Q: What surface does the binder cover, and on which protein? Here are the sequences.

Target: MGVSKAYRVQIYPPRQVHILLKELAKESGQTVSKTAVSLIEQALNNDSTLLEIRNVQVDQKEIYQQLINLISINVATTDFLLKKTCSEDEMAEAKQVISARTNALREYFIGGAENGND

Starting binder: SNRALIKVFASDLDGFKKILKIMKKSGADKKDYIKELIKSIKLLIEAVEIALKALKDDDDDDDDKKELKELIKEALKYSNKAIKLYAEFVEANN

Predicted complex (target, then binder):
Amino acid sequence: MGVSKAYRVQIYPPRQVHILLKELAKESGQTVSKTAVSLIEQALNNDSTLLEIRNVQVDQKEIYQQLINLISINVATTDFLLKKTCSEDEMAEAKQVISARTNALREYFIGGAENGND
Amino acid sequence: SNRALIKVFASDLDGFKKILKIMKKSGADKKDYIKELIKSIKLLIEAVEIALKALKDDDDDDDDKKELKELIKEALKYSNKAIKLYAEFVEANN
């Protein structure tokens, strides 16, 4: 029982949640454990409202970041729900569209000079 | 840079329009949770079209930003509802 940790909680997330936690932790530069705590605090504090308030208070260029975040949510939701609803053949075309979008977004965040051609 | 963001949003616009066609062709749009996702995607497409025009015109219009914010909020609501309805569908069909 270290002074830095008040209470230990052990969780067993499903594979998809575990993968997402690892990716979020990597993007934020935090541990998986700290990332999970942040998401739990966000859920408990209705953090979608707080995110909206912060976005209003930040430079208006941040509206495009909110839109990118919505796009990411809808890509993930589409992938998940179509995998549960469509046959493998019907999903094949959707997978290509989803993959192309993921590549474009990754290149934007990496600062893709190649994709920024004028 | 506007150029990189234009490319991302143009790709997303094309991609989501294709996704809507796939949902209709496959019959997936008959599921209630997909119908809610379609509502979210249509609002997302509208938001992306506004954003693309603003970026290409290099125009920082406050009315467009307010509209974008409302579209994003509403689209998120429908995306969340889609997941909730799917969870309810799974529970009902265990």

A: The target is a CopG family transcriptional regulator from Gammaproteobacteria. The three-helix minibinder covers a largely hydrophobic helical surface, running from around target I63 to L82 and back along the helix carrying V97, R101 and Y108. All structures and binding outcomes here are predictions, untested by experiment.

Q: What does D12I do to the binder? D12 in helix 1 touches target I71 and forms a salt bridge with R101.

A: Predicted affinity holds steady. Isoleucine gives up the salt bridge but contacts target I71 and L105, so hydrophobic packing may compensate. The starting design stays.

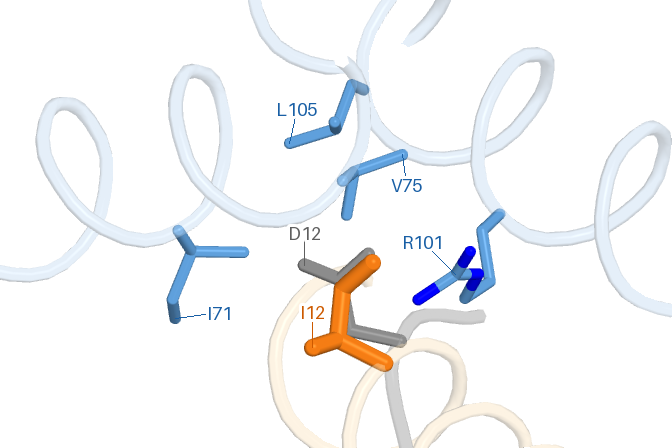
D12I, with the old side chain gray, the new one orange, and target I71, R101 and L105 blue. Dashes in these pictures mark polar contacts in a single prediction; a bond that most other predictions lack is treated as absent in the text.

Q: And F16V+K25Y+L68Y? Binder F16 rests on target N74 and V75, K25 grazes E93, and L68 meets I63.

A: The predicted effect is strongly negative, and no reliable pose emerges. Shrinking F16 could leave a cavity, or a tyrosine could crowd its neighbors, but the mutations cannot be judged separately.

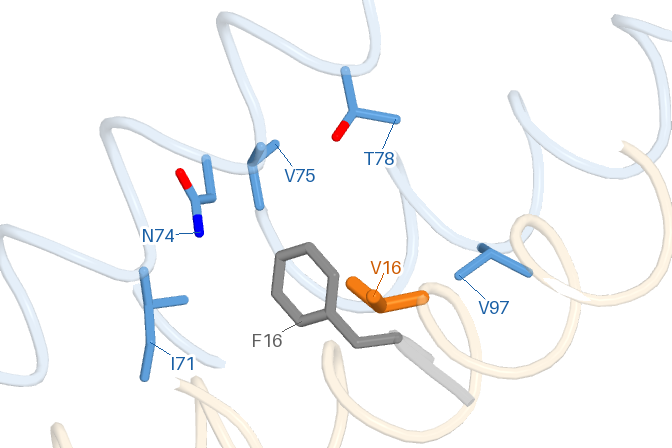
F16V laid onto the earlier pose, near target I71, N74 and V75.

Q: Binder A54, in helix 2, only brushes target Y64. How does A54W fare?

A: It ranks lower. Tryptophan reaches target I63, while binder I72 loses that residue and binder L76 loses target I73. The large ring may push helix 3 out of place.

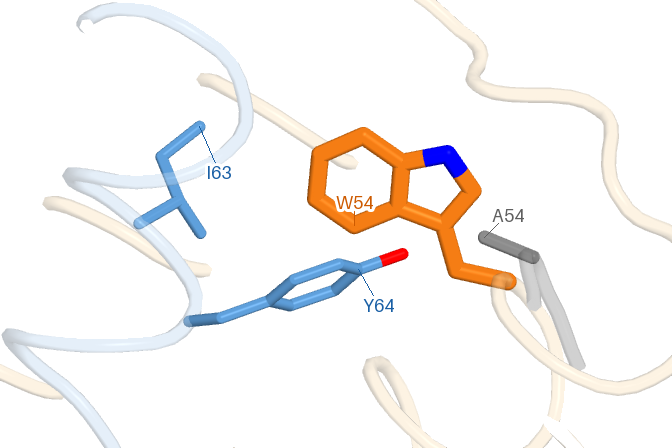
A54W beside target I63 and Y64.

Q: What about I34D, where the binder's isoleucine lies at the edge of target L81, L82 and T85?

A: It is predicted to diminish binding sharply, leaving the pose uncertain. A charge is probably costly among these leucines, and aspartate may also weaken the helix.

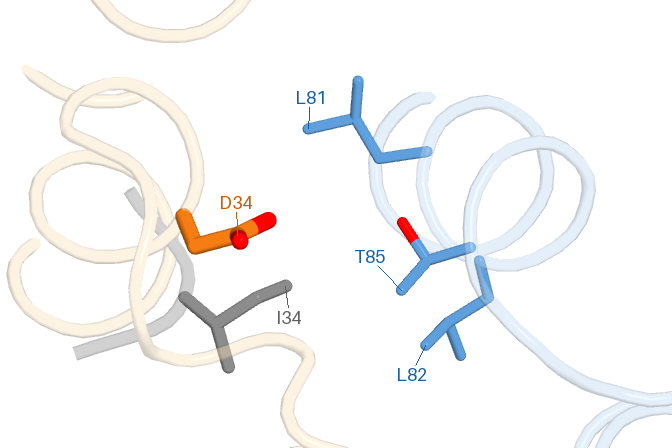
I34D with target L81, L82 and T85.

Q: L5V shortens a binder side chain that touches target Y64, I68 and Y108. Does that matter?

A: The ranking hardly moves. Valine keeps only Y108, and binder S11 gains a hydrogen bond to target R101, which may offset the loss. Leucine stays.

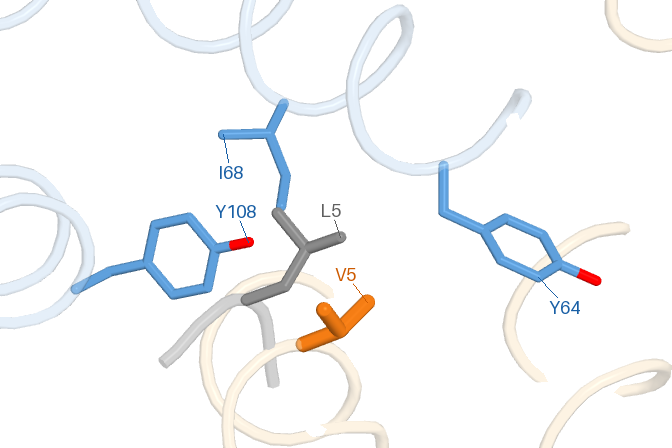
L5V among target Y64, I68 and Y108.

Q: Binder L55 leans on target Y64. What happens with L55W?

A: The predicted effect is neutral, so it is not kept. Tryptophan still meets Y64, suggesting that this end of helix 2 has room for bulk without rewarding it.

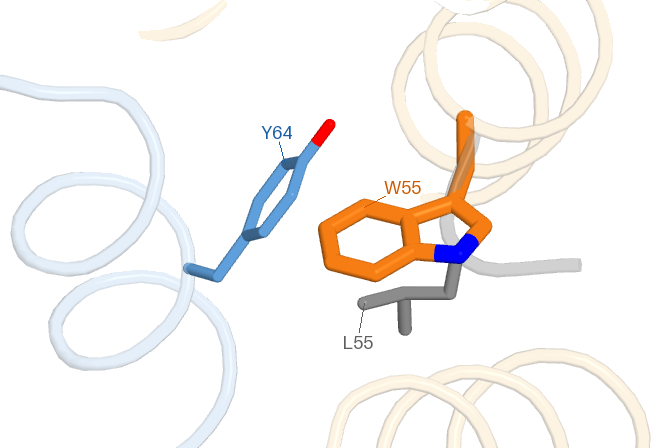
L55W next to target Y64.

Q: How about A82N in helix 3? The binder's alanine is just within reach of target L81.

A: That is computed to be highly unfavorable. Asparagine only skims target T77 and L81, and binder I72 and A75 both lose target L70. A larger polar group may fit poorly here and shift the helix.

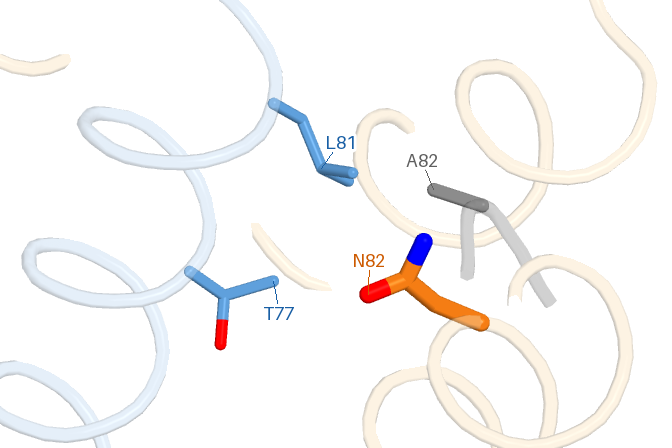
A82N near target T77 and L81.

Q: Take G15L+I41L+Y86N. Binder G15 is marginally in contact with target V97, and I41 with N74 and T78, while Y86 lies against F80, L81 and K84.

A: Predicted affinity decreases steeply, with no dependable pose. Losing the aromatic ring or crowding the glycine site could each explain it, but no mutation is isolated.

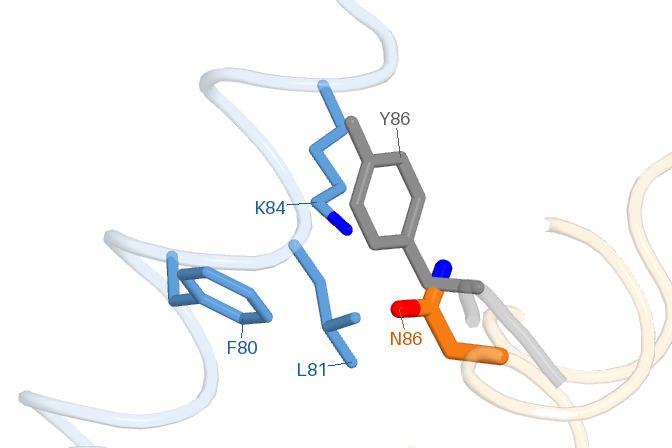
Y86N with target F80, L81 and K84.

Q: And R3Y+A4F+S79A? Binder R3 has no lasting target contact, A4 touches Y108, and S79 hydrogen-bonds to N74 and T77.

A: This variant ranks about level and is set aside. Y3 finds no steady partner, F4 stays on target Y108, and A79 cannot make the side-chain hydrogen bonds. Those bonds may be dispensable, or another mutation may mask their loss.

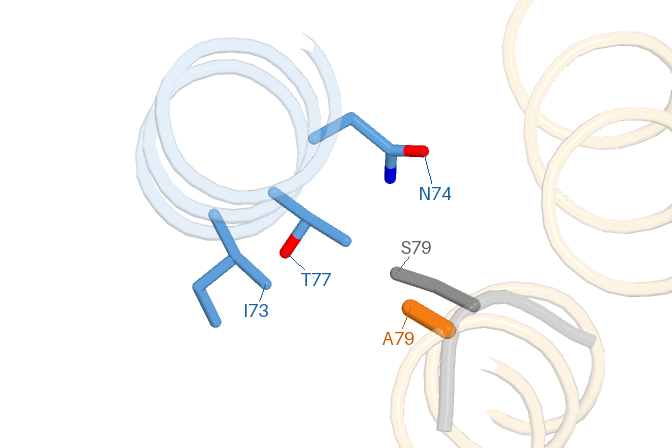
S79A facing target N74 and T77.

Q: Back at binder A54, with its faint contact to target Y64, what does A54L do?

A: It is predicted to boost binding and becomes the best design so far. Leucine itself still only grazes Y64, while binder F16 gains target I71 and D12 packs less against R101. These contacts give no clear explanation; leucine may settle the binder's helices without tryptophan's bulk.

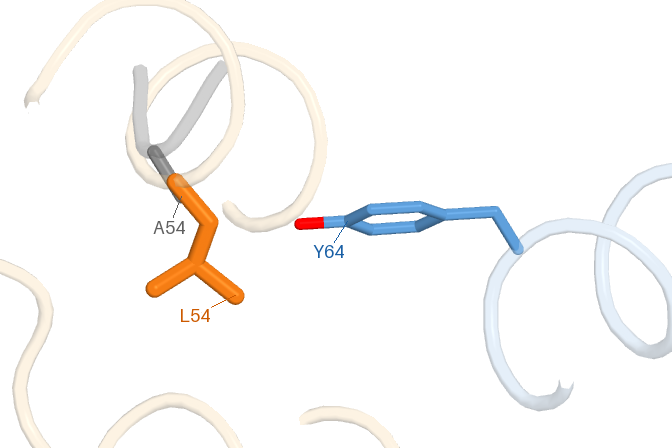
A54L by target Y64, with the old binder laid onto the new pose.

Q: On that design, what is the effect of M23F? Binder M23 sits against target L82.

A: It ranks far lower, although phenylalanine also touches L82. The contacts do not show why, but a rigid ring may fit badly where methionine can bend.

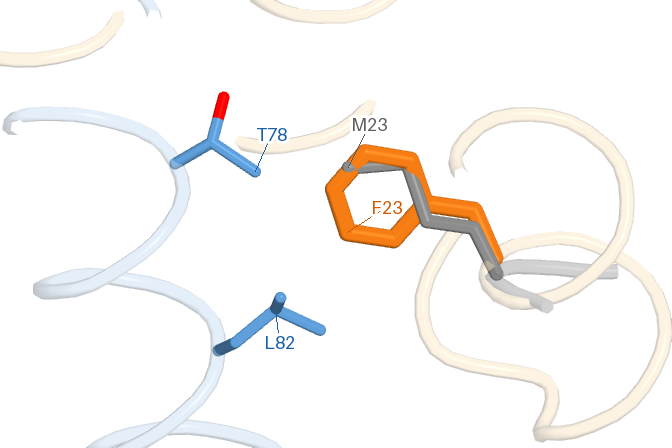
M23F with target T78 and L82.

Q: In the best design so far, binder S79 makes only slight contact with target T77. What about S79N?

A: Predicted affinity increases, and the mutation is carried forward. Asparagine packs against T77 and hydrogen-bonds to both target N74 and T77. Its extra length probably spans a gap that serine leaves.

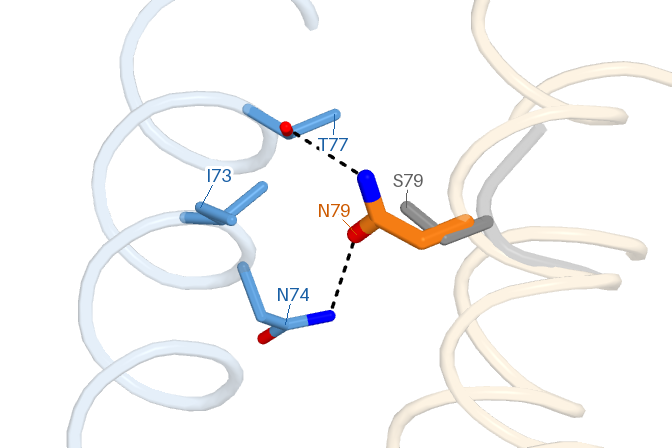
S79N opposite target N74 and T77.

Q: With N79 in place and binder M23 still on target L82, how does M23F do?

A: The predicted effect is again negative, though less severe. The ring keeps L82 and binder I19 gains target T78, so lost contacts are not the explanation. A shape mismatch remains plausible.

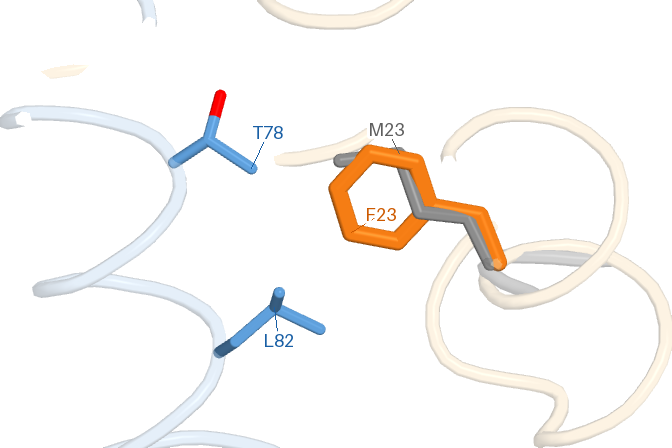
M23F in the N79 design, beside target T78 and L82.

Q: Binder L37 in helix 2 contacts target T78. What comes of L37H?

A: Predicted binding is essentially unchanged, so it is not adopted here. Histidine touches target T77, T78 and L81 and hydrogen-bonds to T78. The cost of burying a polar ring may cancel those gains.

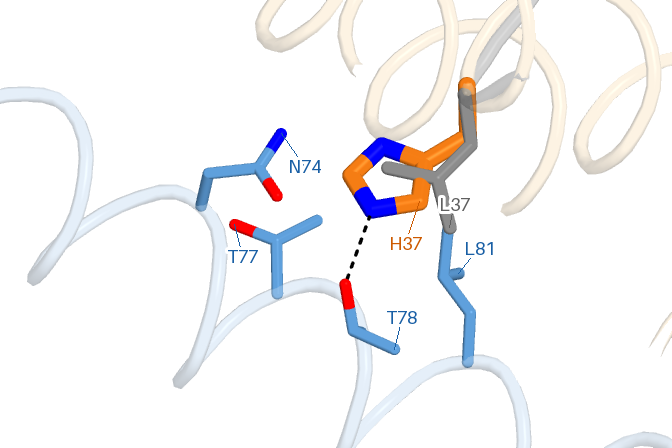
L37H with target T77, T78 and L81, the old binder laid onto the new pose.

Q: And D12E+L37H+V90A? Binder D12 touches target I71 and pairs with R101, L37 rests on T78, and V90 has no stable target contact.

A: The combination is computed to be favorable and becomes the best design so far. E12 keeps the salt bridge and packs against target I71, R101 and L105. H37 lies on T77, T78 and L81, hydrogen-bonding to T78, including its backbone, while A90 has no steady contact. Glutamate's reach is an appealing explanation, since L37H alone is neutral, but neither D12E nor V90A is tested singly.

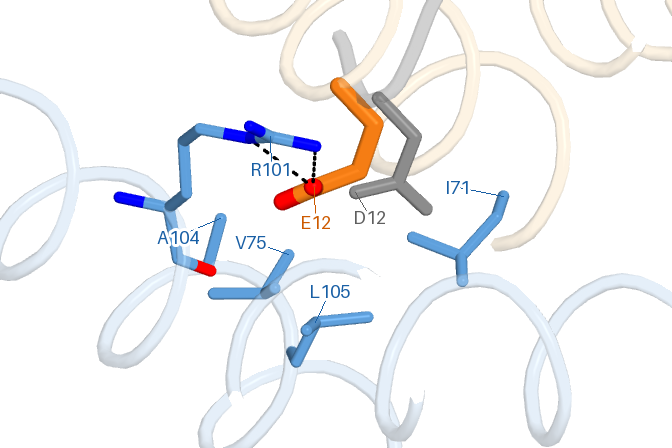
D12E among target I71, R101 and L105.

Q: What if H37F replaces that histidine, with its hydrogen bonds to target T78 and its packing on T77 and L81?

A: The ranking is similar, and histidine stays. Phenylalanine covers the same residues plus target N74, but the hydrogen bonds to T78 go, as do those from binder S40 and N79 to N74. Packing seems able to substitute for polar contacts here.

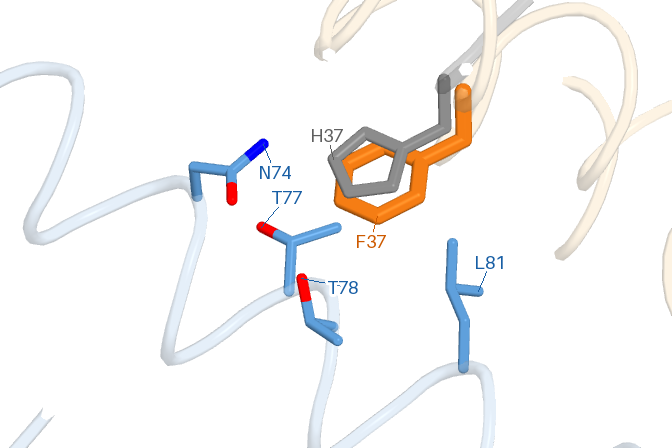
H37F against target N74, T77, T78 and L81.

Q: K69E reverses a charge in helix 3, where the binder's lysine touches target I63. What follows?

A: The predicted effect is negligible, and lysine is retained. Glutamate also touches I63, so the contact probably depends on the side chain's carbon stem more than its charge.

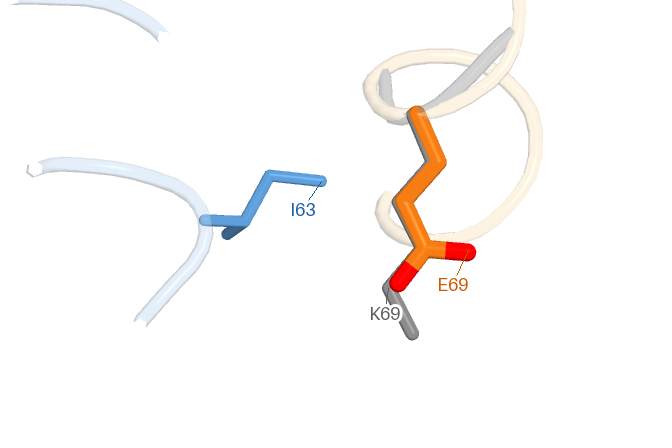
K69E near target I63, with the old binder laid onto the new pose.

Q: Binder N79 hydrogen-bonds to target N74 and T77 and packs on the latter. How does N79L compare?

A: It ranks about the same, so asparagine remains. Leucine trades the hydrogen bonds for packing on target I73 and T77. Filling this space may therefore matter as much as polarity.

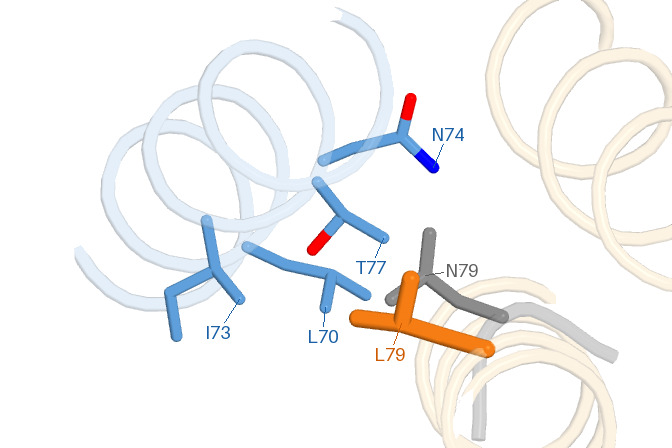
N79L with target I73, N74 and T77.

Q: What does I19V do, given that binder I19 touches target T78 and V97?

A: Predicted affinity barely changes, and isoleucine stays. Valine keeps T78 but loses V97, suggesting that this contact is not essential.

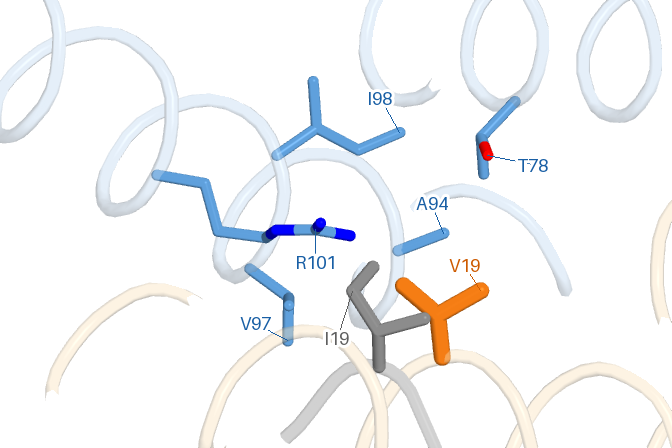
I19V between target T78 and V97.

Q: Which design comes out best overall?

A: The one carrying D12E+L37H+A54L+S79N+V90A. It ranks far higher than the start, and its predicted interface is confident.

Final binder: SNRALIKVFASELDGFKKILKIMKKSGADKKDYIKEHIKSIKLLIEAVEIALKLLKDDDDDDDDKKELKELIKEALKYNNKAIKLYAEFAEANN

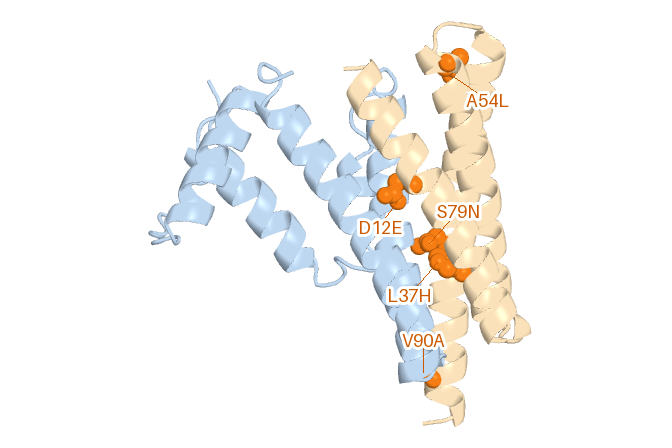
The final complex, with the target pale blue, the binder pale orange and the changed side chains as orange spheres.

Q: So what does this target want from a binder?

A: The predictions favor broad hydrophobic coverage with a few well-placed polar groups. Binder F9, F16, L44 and I72 cover the stretch around target L67, L70 and I71, helix 1 begins against Y108, and Y33 and Y86 meet L81, though none of these binder residues is probed alone.

They favor leucine at binder position 54, flexible methionine at 23, and asparagine or leucine at 79 to reach target T77. Glutamate at 12, paired with target R101, belongs to the best combination, while 37 accepts leucine, histidine or phenylalanine. Positions 5, 19, 55 and 69 tolerate the substitutions tried.

They disfavor tryptophan at 54, phenylalanine at 23, aspartate at 34 and asparagine at 82, as well as F16V+K25Y+L68Y and G15L+I41L+Y86N. Even binder positions that scarcely touch the target can strongly affect predicted binding.